Minibinder substitutions against a Bacillaceae internalin Ig-like inter-repeat region domain-containing protein

The target is an internalin Ig-like inter-repeat region domain-containing protein from Bacillaceae.

Target sequence: MNGTPIQLKHVTEIRDGARKEIVVIEANGLYYLKGDATYVTFEEMYEGETIKNVVKIANDEVVVLRSGAISMRHTFRKQSETIGTYESPMARWEMKTKTEQVLYQYNEKAKKGKLFFSYILHLSGKHVGRHAVTMSFKEAKK

Starting binder sequence: MNDLGLDFKEVVEFFRRLLREARSGEEAERIFRIFYRFAELGGPFMAGFARALRDAYREYVRSQ

Every structure and outcome described here is a computational prediction, and none comes from an experiment.

The first mutant, K9D in binder helix 1, scores below the starting design, which remains the reference, the best design so far on which each new mutant is built. Neither sequence is placed on the target with confidence, so contacts cannot explain the difference.

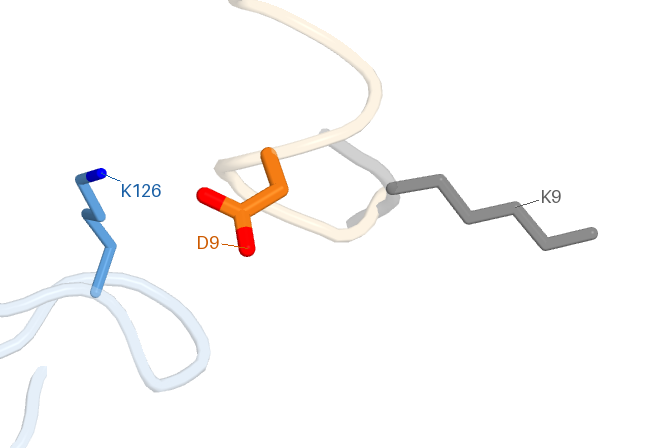
K9D near target K126, with the old binder laid onto the new pose, the old side chain in gray, the new one in orange and the target in blue. Only one of the repeated predictions is pictured each time, with dashes for its possible hydrogen bonds; the description keeps to bonds found in a majority of the models.

L41R, in helix 2, is strongly favored by the calculation and becomes the reference. The leucine version has no reliable placement, whereas R41 lies against target Y46, E49 and I51 and forms a salt bridge with E49. It also hydrogen bonds to the backbone of target E47, and a backbone hydrogen bond links it to target R66. Arginine probably suits this patch because its long stem can cover nonpolar surface while its charged tip reaches an acid.

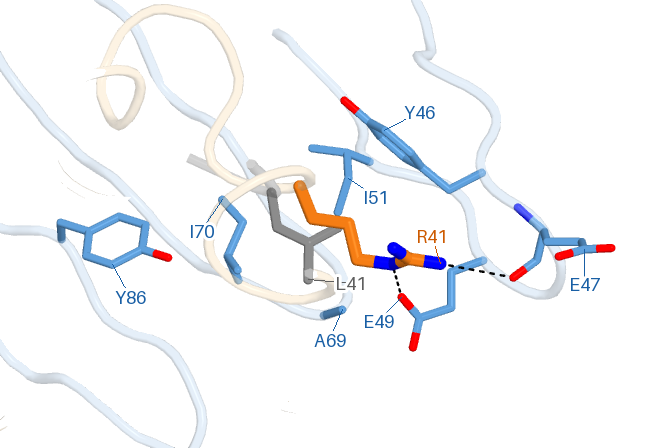
L41R among target Y46, E47, E49, I51, A69, I70 and Y86.

L4R scores above the L41R design and is carried forward. Position 4, in the binder's N-terminal loop, makes no consistent target contact as either residue. Elsewhere, binder F38 gains packing against target I70, and R41 moves its hydrogen bond from the backbone of target E47 to that of Y46. These indirect shifts do not clearly account for the improvement.

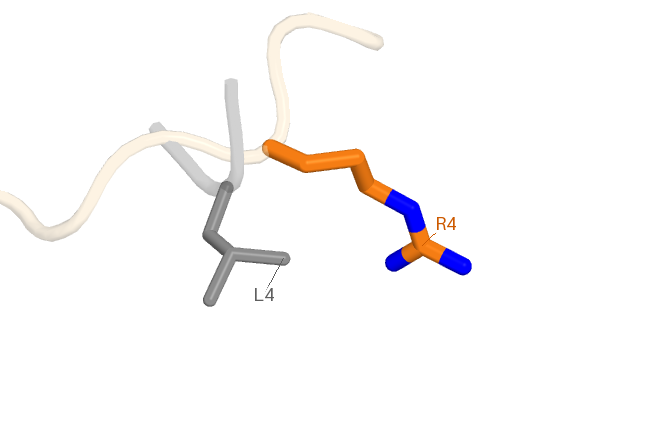
L4R, with no target residue close enough to be drawn.

D7R, in the same loop, scores below the L4R/L41R reference. Aspartate only grazes target W93 and S124, and arginine does little more, also brushing G125. Binder M46 gains contact with target W93 while R41 loses contact with target I70, but no clear cause emerges at position 7 itself.

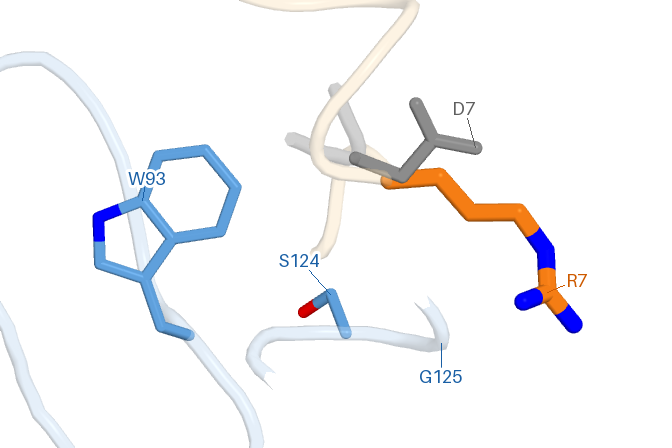
D7R beside target W93, S124 and G125.

The calculation disfavors F38V/E40R, a pair of substitutions in helix 2. F38 rests against target I70, S88, P89 and M90 and has a backbone hydrogen bond to Y86, while valine keeps only the M90 contact. Position 40 trades packing against target Y46 for a salt bridge with E47, and binder R41 loses its hydrogen bond to target Y46 and its contact with I51. Lost packing may outweigh the new charge pair, though neither substitution can be blamed alone.

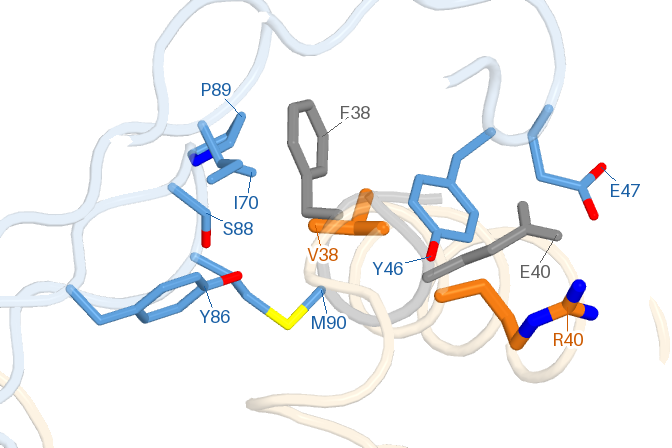
F38V/E40R with target Y46, E47, I70, Y86, S88, P89 and M90.

D55W, in helix 3, scores far below the reference. D55 forms a salt bridge with target R19, and tryptophan lies against that arginine without supplying an opposite charge. Helix 2 contacts shift too, with binder R37 switching from target E49 to E47 and binder F38 leaving target I70. The likely lesson is that this site needs a charge partner more than added bulk.

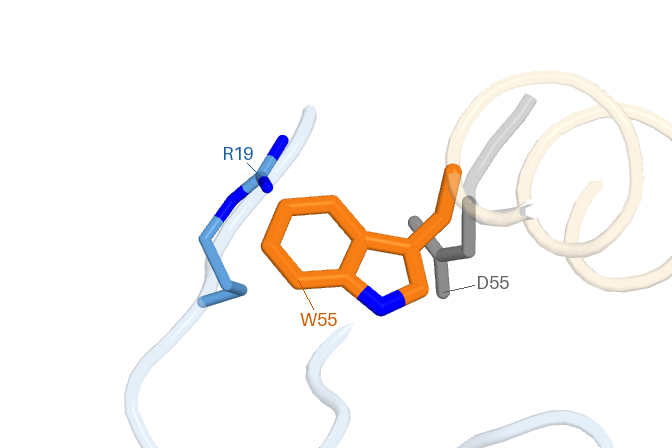
D55W beside target R19, with the old binder laid onto the new pose.

F49L, also in helix 3, is strongly disfavored. The phenylalanine ring sits against target M90 and W93, whereas leucine holds no lasting contact. Binder F8 also loses its packing against target W93, K126 and V128, and new contacts from binder D7, F45 and M46 do not compensate. Leucine is still hydrophobic, so the reach and flat face of the ring appear to matter.

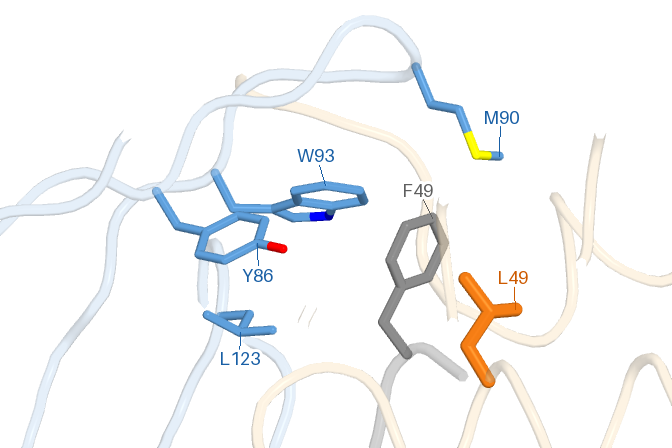
F49L among target Y86, M90, W93 and L123.

The double mutant F38V/F45W scores far below the reference. V38 contacts target Y86, M90 and W93 but gives up I70, S88 and P89. In helix 3, F45 occupies a largely hydrophobic pocket formed by target V64, R66, M72, F76 and Y119. Tryptophan loses target F76, reaches H10, V55 and F117, and hydrogen bonds to N53, while binder F8 loses target L123 and V128. The larger ring may change how the binder seats, but its effect cannot be separated from that of F38V.

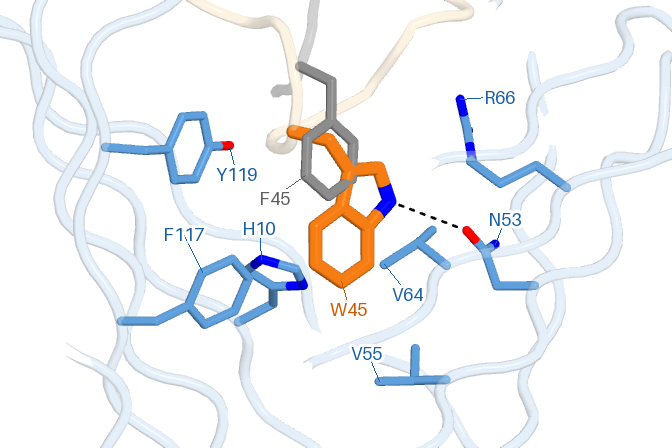
F45W among target H10, N53, V55, V64, R66, F117 and Y119.

R37L, in helix 2, is heavily disfavored by the calculation. R37 forms a salt bridge with target E49, and with leucine there the binder can no longer be positioned reliably. Together with L41R, this suggests that the acidic patch at target E47 and E49 calls for positive charge on helix 2.

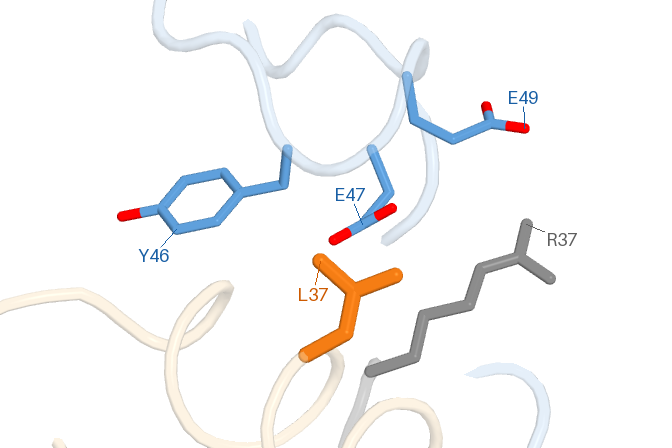
R37L near target Y46, E47 and E49.

D3L/F38N scores above the reference, and both substitutions are kept, giving D3L/L4R/F38N/L41R. In the loop, D3 only skims target R92, whereas L3 packs against target M90. N38 gives up much of the phenylalanine's packing but retains target M90 and hydrogen bonds to S88. Binder R4 now engages the target, with a salt bridge to E87 and packing against A91 and R92. Helix 2 loses the bridge from R37 to target E49 and some interactions with target Y46. Closer docking of the loop plausibly outweighs those losses, although the credit belongs to the pair.

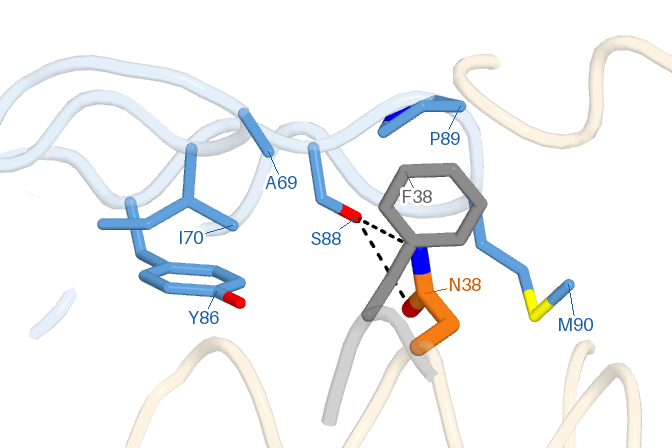
F38N with target A69, I70, Y86, S88, P89 and M90.

K9D, made on this new reference, scores about level with it and is not kept. Lysine makes only glancing contact with target K126, while aspartate packs against it and forms a salt bridge. Meanwhile binder R4 exchanges target R92 for M90, and binder R51 loses packing against target D16. An added salt bridge does not necessarily improve a design, and a substitution disfavored in one background can be neutral in another.

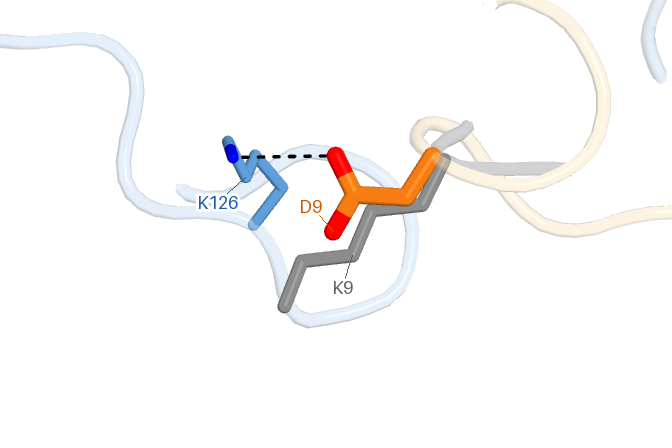
K9D beside target K126.

The calculation is essentially indifferent to V11Y in helix 1, so valine stays. V11 touches target W93, and tyrosine extends that contact to M90. However, binder N38 loses its hydrogen bond to target S88, and binder P44 loses target T12 and V23. The gains and losses may simply cancel.

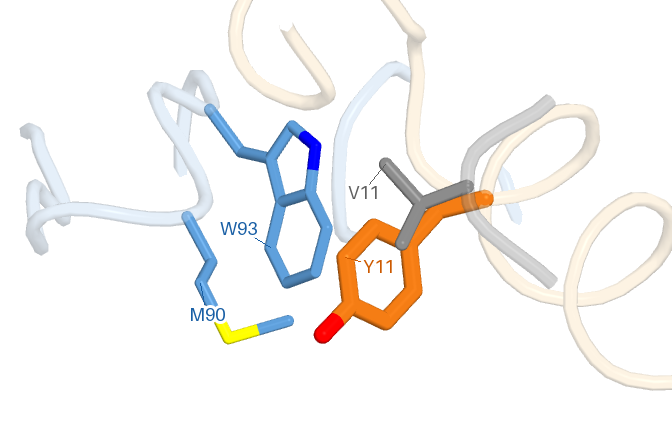
V11Y with target M90 and W93.

D7N scores about the same as the reference and is set aside. Like aspartate, asparagine sits at the fringe of target W93 and S124, so the negative charge seems dispensable. Binder F8 gains a backbone hydrogen bond to target S124 without evident benefit.

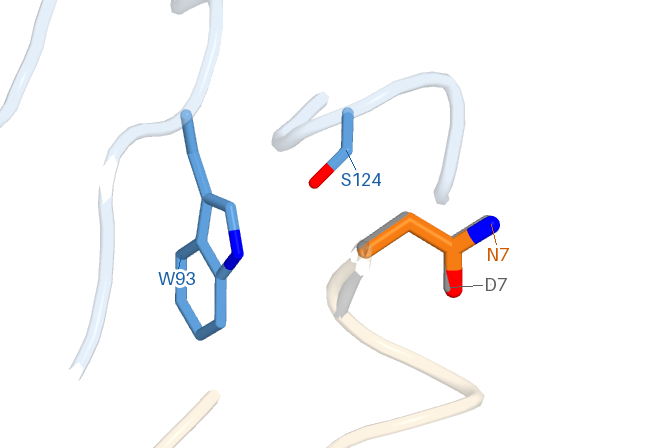
D7N near target W93 and S124.

N38W is neither favored nor disfavored, and the reference keeps asparagine. Tryptophan retains target M90 and replaces the hydrogen bond to S88 with packing against A69, I70 and P89. This part of the target apparently accepts either a small hydrogen-bonding side chain or a broad aromatic one.

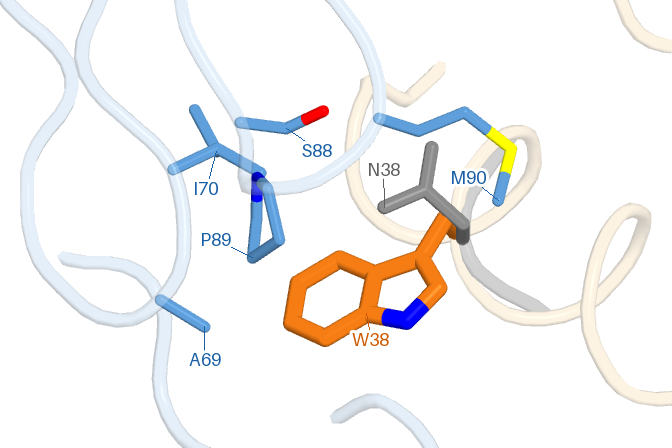
N38W among target A69, I70, S88, P89 and M90.

F45D scores far below the reference. The phenylalanine is surrounded by target V64, R66, M72, F76, M95 and Y119, and the aspartate mutant has no dependable docked arrangement. Removing the ring probably empties the pocket, and burying a carboxylate there would be costly even with target R66 nearby.

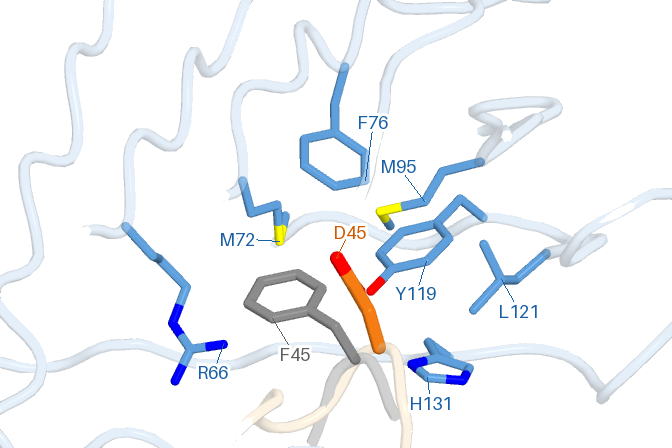
F45D laid onto the earlier design's pose, with target R66, M72, F76, M95, Y119, L121 and H131.

R41A/P44I is disfavored by the calculation. R41 leans on target Y46, whereas alanine only grazes Y46, I51, R66, I70 and Y86. In helix 3, P44 fits against target T12, V23 and I25, and isoleucine keeps only the first two. Binder F45 also loses target Y119, and binder A47 loses target I14. Shortening residue 41 and reseating helix 3 could each contribute, and this mutant does not separate them.

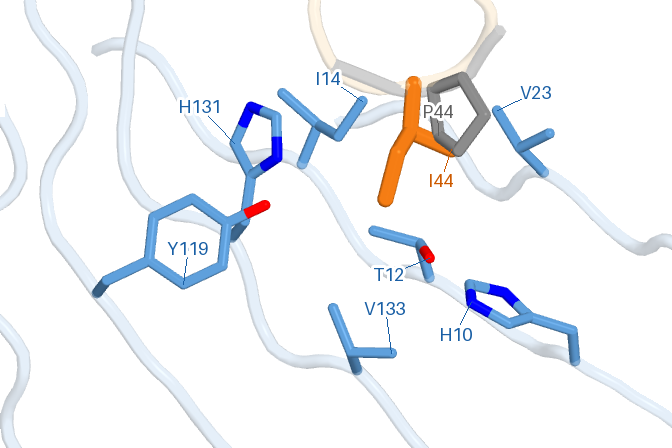
P44I among target H10, T12, I14, V23, Y119, H131 and V133.

R4T/F45S is strongly disfavored. In the reference, R4 pairs with target E87, hydrogen bonds to the backbone of S88 and lies along A91 and R92, while binder F45 fills its pocket. With short polar residues at both positions, the binder's placement becomes uncertain. The F45D result suggests that losing the ring could be enough, so the cost of R4T remains unknown.

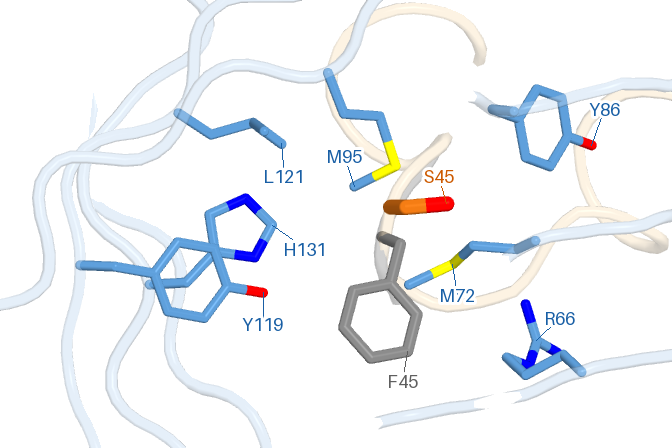
F45S laid onto the earlier design's pose, with target R66, M72, Y86, M95, Y119, L121 and H131.

P44I/R51D, both in helix 3, scores far below the reference. I44 lies against target H10 and I25 and has a backbone hydrogen bond to T12, but loses the proline's contact with V23. Binder R51 forms a salt bridge with target D16 while sitting near the like charge of R19. Aspartate pairs with target R19 instead, but gives up D16 and approaches the negative charge of E21. Binder R4 also loses target A91 and R92, and binder F45 loses target M95. The charge reversal may fit this mixed patch poorly, though P44I may share the cost.

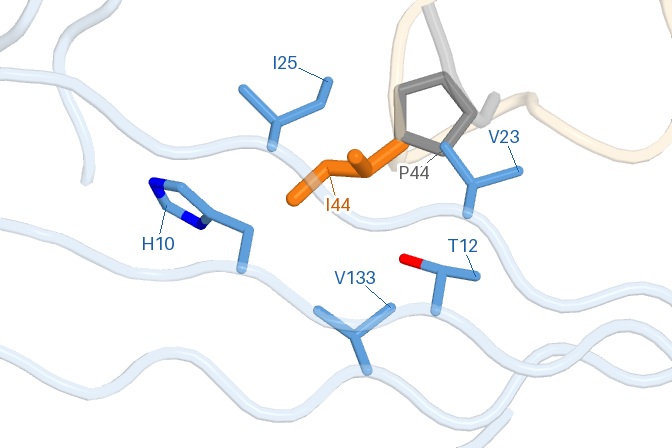
P44I with target H10, T12, V23, I25 and V133.

The best design overall is D3L/L4R/F38N/L41R, which scores far above the starting design and has a confidently predicted interface.

Final binder sequence: MNLRGLDFKEVVEFFRRLLREARSGEEAERIFRIFYRNAERGGPFMAGFARALRDAYREYVRSQ

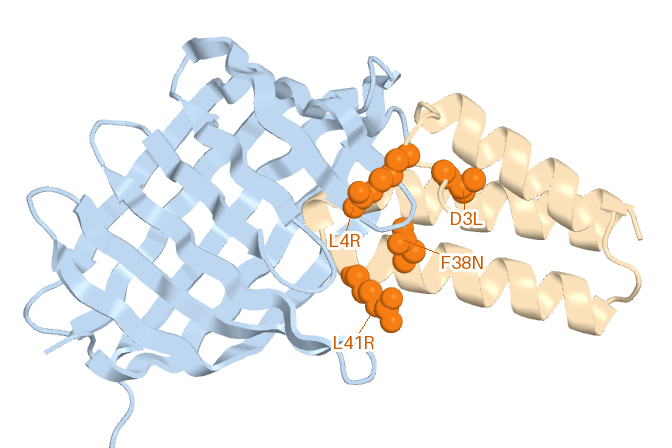
The whole final complex, with the target in pale blue, the binder in pale orange and the side chains that differ from the start as orange spheres.

Against this target, the predictions favor an aromatic center flanked by matched charges. Binder F45 fills the pocket around target V64, M72, F76 and Y119, while binder F49, F8 and M46 gather on target W93. Helix 2 does best with arginines at 37 and 41, facing target Y46, E47 and E49. On helix 3, the favored arrangement pairs binder D55 with target R19, binder R51 with target D16 and binder R54 with target E21. In the loop, it places leucine at 3 on target M90 and arginine at 4 beside target E87. Binder position 38 accepts asparagine or tryptophan, and extra contacts at 9 and 11 bring no predicted gain.

The predictions argue against small polar or charged residues at binder position 45, leucine at 37, 41 or 49, tryptophan at 55 and arginine at 7. F38V, E40R, R41A, P44I, F45W, R51D and R4T appear only in disfavored double mutants, so they call for caution, though their individual costs are unknown.